# Substitutions in a minibinder against a DUF6508 domain-containing protein

The target was a DUF6508 domain-containing protein from Bacillota.

Target sequence: MNYSETVQRFIKNVYTFAEQHQELELTRYREILKENGIEGELNDIENLDISNLNVQCVLALIMGVVRAERFCEGAILGSFKSGAILKWLERLKNLDV

Starting binder sequence: MTEKEKEEKIKELKEKAKKLLEDFGGDDPEEAEEALKNSSGSIPEAKHIIIKVFLYDLIKLLQ

Predicted structure:
């Protein structure tokens, strides 16, 4: 599977999850992020303090990176290479809800 | 950051992601994706499925 196909698979899986769990309202990810003090472009995301974010907000961060890929090719890969996405997945794992 | 330092960071991230995937019983990416498509469970159960699915895709991006 080449790079482009892998990126599209990741995007598809994020949207599949969002559709399966509409109670999280992930189509409103920009508003979710703003309510948690995260506004504008996702700059310096590897240094973002996520220690107080719930499942909804962490998934909103992932959605934000997915949406950024439409305008900036490589946003997903760059966010993973920075360590940000892995840190967000570890946060999800450690949350009880 | 040198190219060698970048490669070492990427290698560490890949190893951390693989280790995290093993914690979820990382056995079959197609099985995990099928579980996602059929997911209707509670958020705690469903998030474990999606973490596994995302890790498979992200590890492949680093190959």

All structures and binding effects described here were predicted by computation, and none was measured.

## Round 1: K16Y and L61N

K16Y and L61N together were predicted to hurt binding severely. In the parent sequence, Lys16 in helix 1 lay against target Leu86, and Leu61 in helix 3 against target Tyr3 and Thr6. The variant could not be placed reliably on the target, so its contacts offered no explanation. It was discarded.

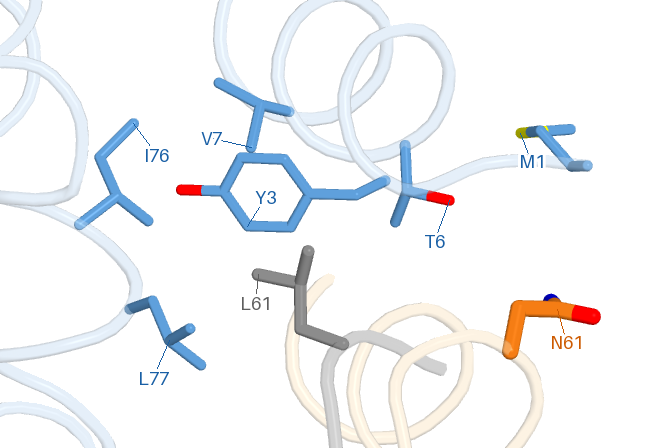
L61N is overlaid on the parent pose near target Tyr3, Thr6 and Leu77, with the old side chain gray, the new one orange and target residues blue. Each close-up shows one of several predicted models, with close polar atoms joined by dashes; the description keeps to bonds found in a majority of the models.

## Round 2: E33V and I50T

The E33V/I50T mutant was predicted to be strongly affinity-reducing and was dropped. Binder Glu33, in helix 2, had formed a salt bridge with target Arg9 and a hydrogen bond to Asn13; valine could make neither. In helix 3, Thr50 still met target Phe17, but with a smaller, more polar side chain. Binder Glu30 took up a salt bridge to Arg9, apparently without compensating.

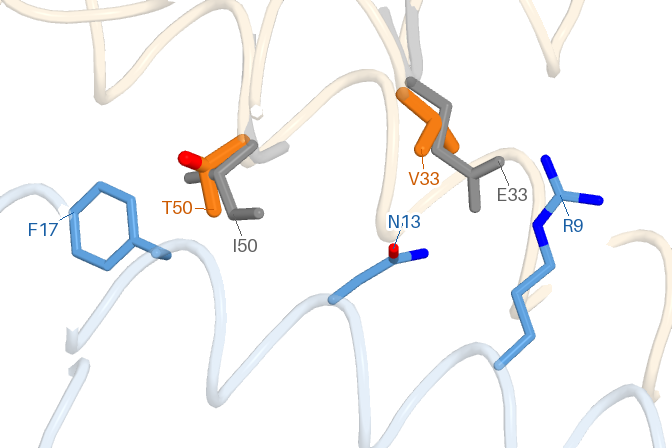
E33V and I50T are shown with target Arg9, Asn13 and Phe17.

## Round 3: F24W and L62I

Predicted binding after F24W and L62I was worse than that of the parent sequence, which was retained. Binder Trp24 kept the contact with target Lys93, although the salt bridge from neighboring Asp23 to that lysine disappeared. Binder Ile62 touched target Phe80 but, unlike leucine, missed Lys81. Either loss may have contributed.

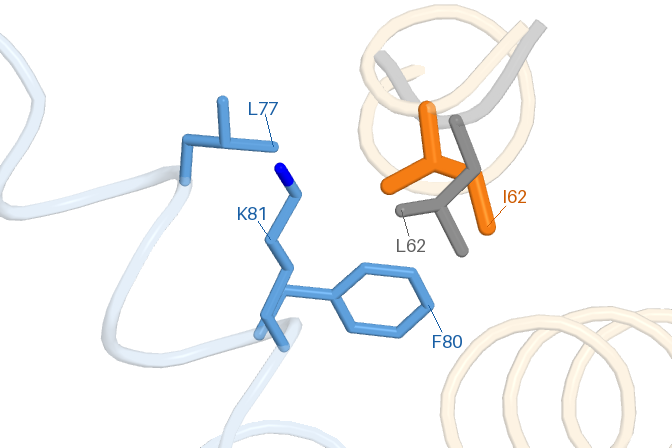
L62I is shown with target Leu77, Phe80 and Lys81.

## Round 4: L36K and P44V

L36K and P44V weakened predicted binding and were not kept. Binder Leu36, in helix 2, had rested on target Asn13, Thr16 and Phe17, whereas lysine made only a hydrogen bond to Asn13. Binder Glu33 also lost its polar contacts. Val44 met target Val97 as proline had, so position 36 seemed the likelier cause.

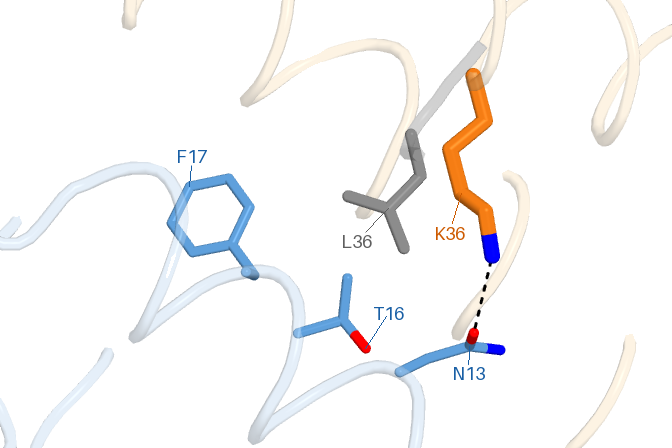
L36K is shown with target Asn13, Thr16 and Phe17.

## Round 5: P44A and D57I

The P44A/D57I mutant was predicted to be affinity-enhancing and became the parent sequence. Binder Ala44 preserved the contact with target Val97. In helix 3, Ile57 gave up the aspartate's salt bridge to target Arg9 and hydrogen bond to Asn13, but kept packing against Arg9 and Phe10 and added Thr6. A nonpolar side chain may have suited the ring of Phe10 better than a carboxylate did.

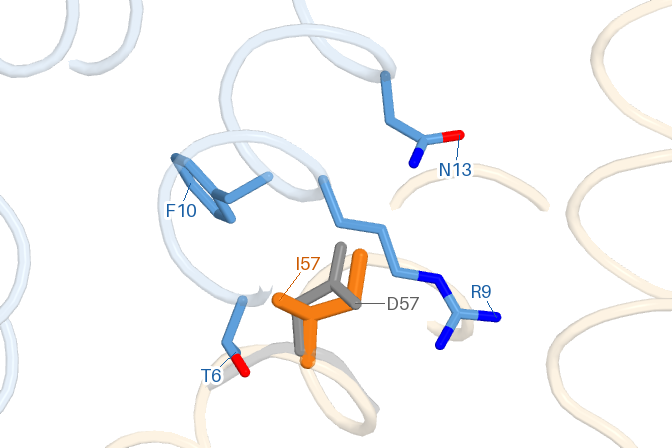
D57I is shown with target Thr6, Arg9, Phe10 and Asn13.

## Round 6: A17Y and I57M

Modelled binding after A17Y and I57M was far below that of the parent sequence, and both were rejected. Binder Ala17 had only grazed target Phe80 and Leu86; tyrosine hydrogen-bonded to their backbones. Met57 kept the partners of isoleucine, while binder Ile51 lost target Leu89. The bulky tyrosine may have disturbed the fit, but the contacts gave no clear explanation.

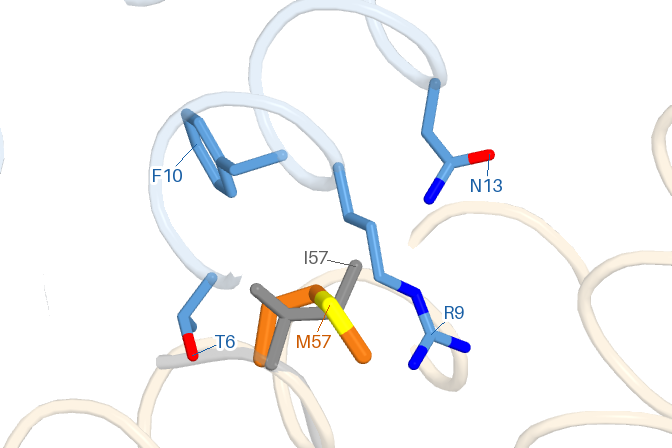
I57M is shown with target Thr6, Arg9, Phe10 and Asn13.

## Round 7: I43P and I51F

I43P and I51F were predicted to impair binding greatly and were set aside. At the start of helix 3, binder Ile43 had covered target His21 and Leu24, whereas proline found no lasting partner. Phe51 retained target Leu89 and Lys93 but lost Leu92. Reduced nonpolar packing at both sites was a plausible cause.

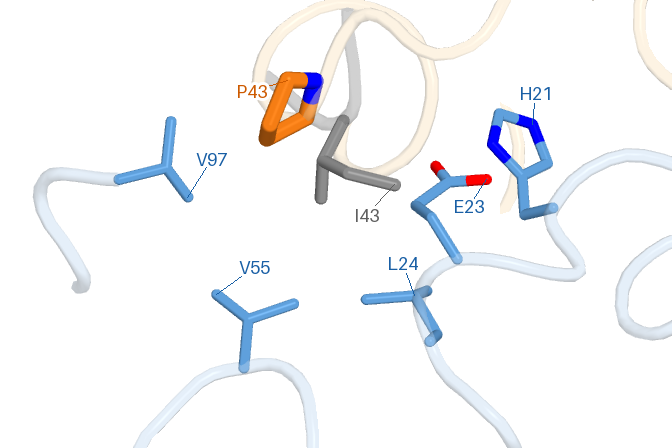
I43P is shown with target His21, Leu24 and Val97.

## Round 8: K47D and L58Y

The K47D/L58Y mutant showed a large drop in predicted affinity and was discarded. Binder Lys47 had hydrogen-bonded to the backbone of target Leu92, Lys93 and Leu95. Aspartate could not donate these bonds and brought a negative charge near target Asp96. Binder Tyr58 gained a hydrogen bond to the backbone of target Phe80 but lost the packing that leucine had made with Phe10.

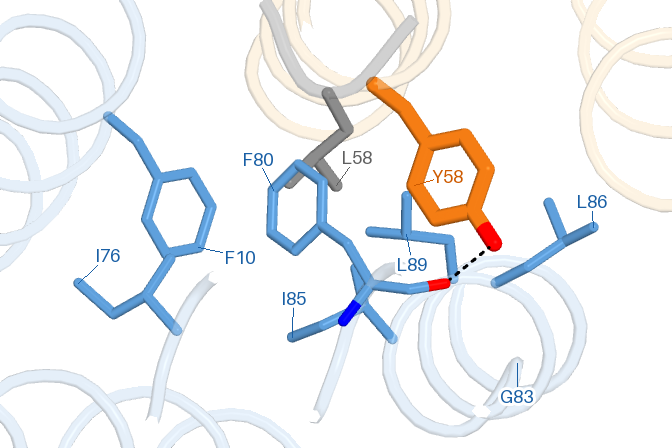
L58Y is shown with target Phe10, Phe80, Ile85 and Leu86.

## Round 9: I59L and K60Q

Predicted binding after I59L and K60Q was better than that of the parent sequence, and both were carried forward. Binder Lys60 had scarcely reached target Thr6; glutamine lay against it and hydrogen-bonded to Arg9. A neutral amide probably suited that arginine better than another positive charge. Binder position 59 went from brushing target Phe80 to having no persistent contact, and its contribution was unresolved.

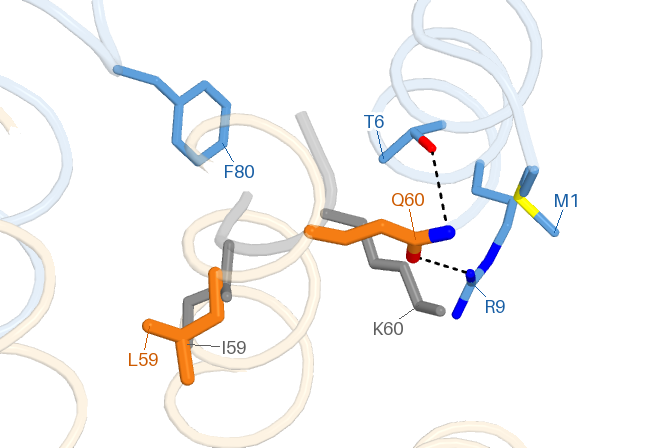
K60Q and I59L are shown with target Thr6, Arg9 and Phe80.

## Round 10: N38L and L61E

N38L and L61E sharply weakened predicted binding and were rejected. Binder Asn38 had been marginal, just reaching target Gln20, whereas Leu61 had nestled among target Tyr3, Thr6, Val7 and Leu77. A charge in this largely nonpolar site was a likely liability, although no dependable model of the complex emerged to support that reading.

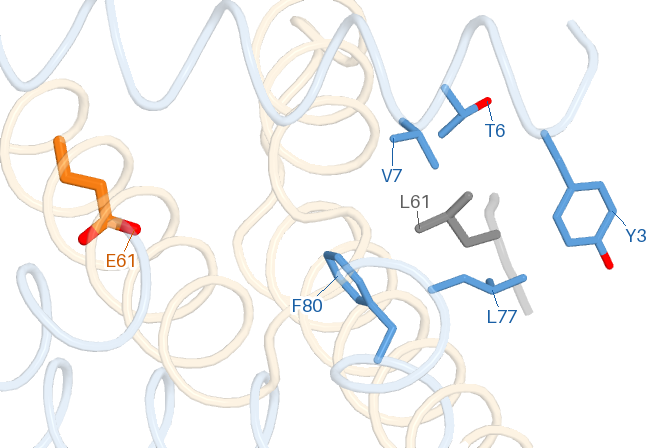
L61E is overlaid on the parent pose near target Tyr3, Thr6, Val7 and Leu77.

## Round 11: L36K and S42L

The L36K/S42L mutant was predicted to be strongly affinity-reducing and was not kept. Binder Ser42, in a loop, had only skimmed target His21, while Leu36 had packed against target Asn13, Thr16 and Phe17. The variant's placement was too uncertain to interpret, but the result agreed with round 4 in suggesting that lysine fitted position 36 poorly.

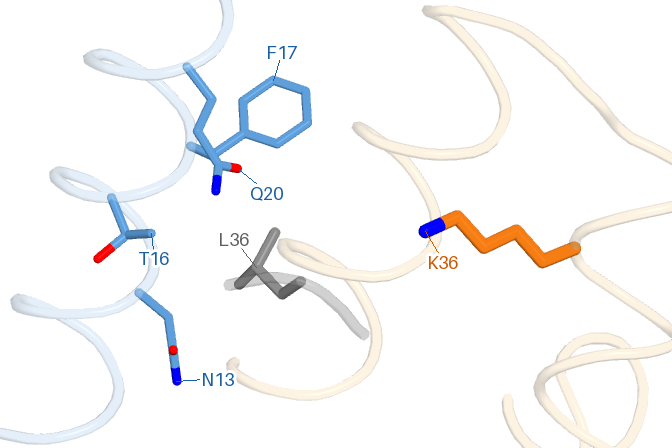
L36K is overlaid on the parent pose near target Asn13, Thr16 and Phe17.

## Round 12: I51F and L61A

Computed binding after I51F and L61A was much worse than that of the parent sequence, which stood. As in round 7, binder Phe51 missed target Leu92. Ala61 touched target Phe80 but gave up Tyr3, Thr6, Val7 and Leu77, presumably because a methyl group could not span that site.

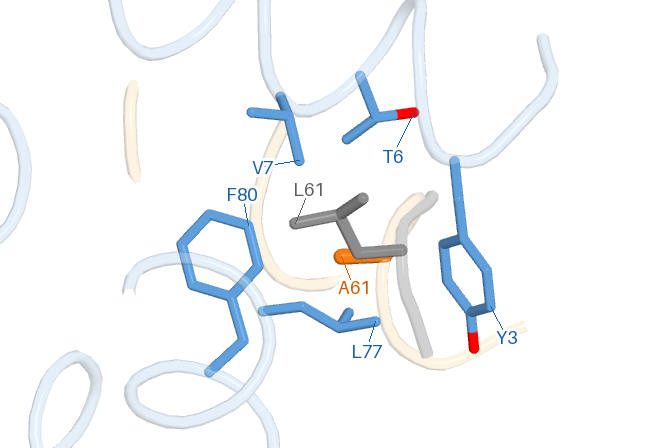
L61A is shown with target Tyr3, Thr6, Val7, Leu77 and Phe80.

## Round 13: K47N and I51P

K47N and I51P were predicted to hurt binding severely and were dropped. Binder Asn47 kept a hydrogen bond to the backbone of target Leu92 but lost the one to Leu95. Pro51 made only glancing contact with target Leu89 and Leu92, and may have distorted helix 3. The binder also shifted on the target.

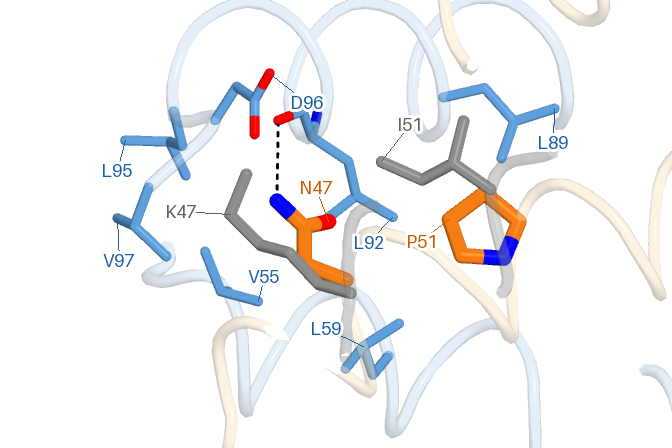
K47N and I51P are shown with target Leu89, Leu92 and Leu95.

## Round 14: L13K and K47E

The L13K/K47E mutant had far lower predicted affinity and was discarded. In helix 1, Lys13 kept the leucine's contact with target Leu86 and traded Lys81 for Gly83. Binder Glu47 still lay against target Leu92, but lost the backbone hydrogen bonds and sat near the like charge of Asp96. Packing alone therefore seemed insufficient at position 47.

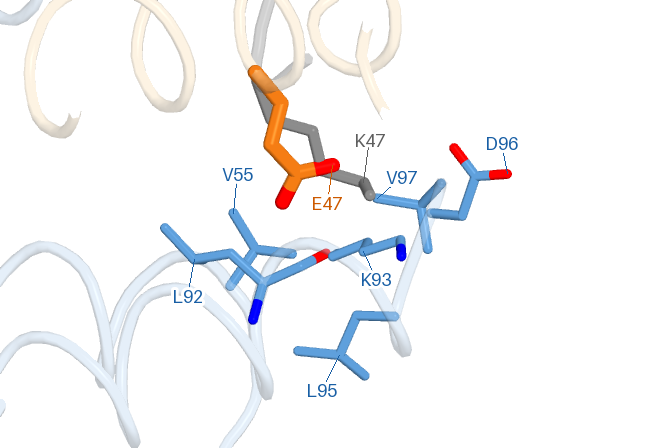
K47E is shown with target Leu92, Leu95 and Asp96.

## Round 15: A17G and L61G

Predicted binding after A17G and L61G fell far short of that of the parent sequence, and neither was kept. Binder position 17 remained in faint contact with target Leu86, while Gly61 left the site around target Tyr3 and Leu77 nearly empty. Glycine may also have destabilized both helices.

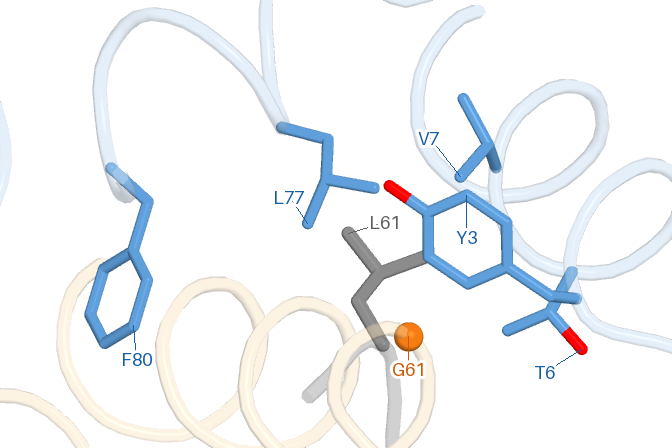
L61G is shown with target Tyr3, Thr6, Val7 and Leu77.

## Round 16: L13I and F24L

L13I and F24L improved predicted binding and were carried forward. Binder Ile13 retained target Leu86 and exchanged Lys81 for Phe80 and Gly83, while binder Ala17 also gained Phe80. Leu24 stayed against target Lys93, although binder Asp23 lost its salt bridge there. Better nonpolar packing of helix 1 may have outweighed that loss.

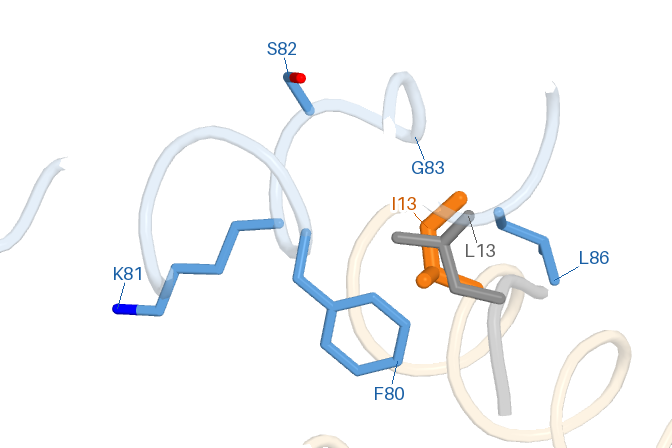
L13I is shown with target Phe80, Lys81, Gly83 and Leu86.

## Round 17: H48V and L62F

The H48V/L62F mutant was predicted to be affinity-reducing and was rejected. Binder His48 had lightly touched target Lys93, and valine made no sustained contact. Phe62 kept target Phe80 and Lys81 but lost Leu77, while binder Leu61 lost target Val7. The aromatic ring may have fitted the end of helix 3 less well than leucine.

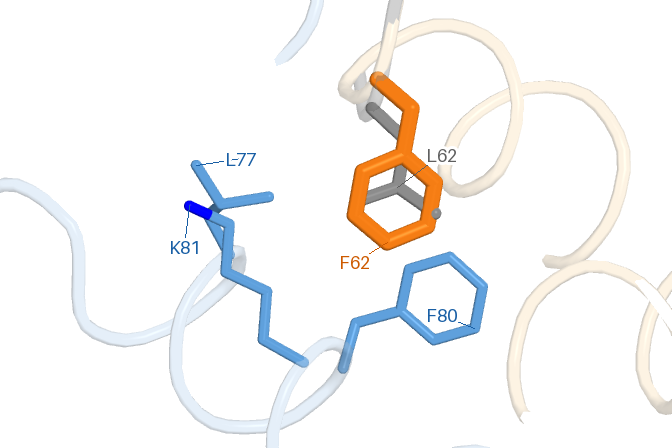
L62F is shown with target Leu77, Phe80 and Lys81.

## The resulting design

The best design came from round 16 and carried L13I, F24L, P44A, D57I, I59L and K60Q. Its interface was modelled confidently, and its predicted binding was far better than that of the starting sequence.

Final binder sequence: MTEKEKEEKIKEIKEKAKKLLEDLGGDDPEEAEEALKNSSGSIAEAKHIIIKVFLYILLQLLQ

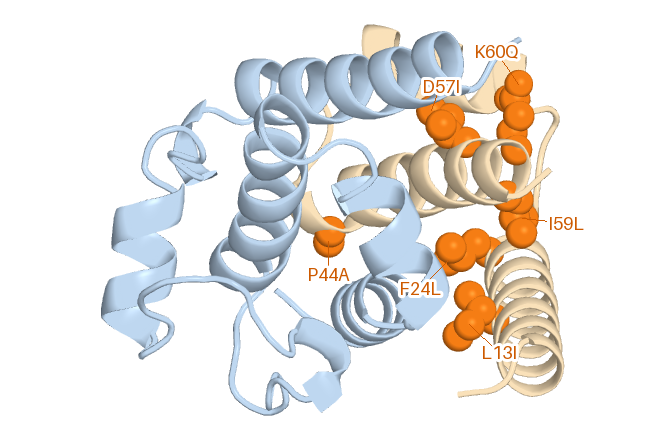
The final complex is shown with the target pale blue, the binder pale orange and the side chains that differ from the start as orange spheres.

## What the target wanted from a binder

Substitutions were always paired, so preferences at single positions remained inferences. The predictions favored a largely aliphatic face on binder helix 3: Ile43 against target His21 and Leu24, Ile51 against Leu89 and Leu92, Ile57 and Leu58 against Phe10, Leu61 among Tyr3, Val7 and Leu77, and Leu62 against Phe80. Binder Phe54, never varied, sat centrally against target Phe10, Val14, Ile62 and Leu89. On the flanking helices, the favored design had Ile13 and a small Ala17 beside target Phe80, and Leu36 over target Asn13 and Thr16.

The favored polar residues had specific partners. Binder Lys47 donated hydrogen bonds to the target backbone near Leu92, Glu33 paired with target Arg9 and Asn13, and neutral Gln60 also engaged Arg9.

The predictions disfavored variants with small or polar residues at binder position 61, lysine at 36, acids or asparagine at 47, and proline at 43 or 51. Variants with new aromatic rings at 17, 51, 58 or 62 also fared worse, even when those residues added hydrogen bonds.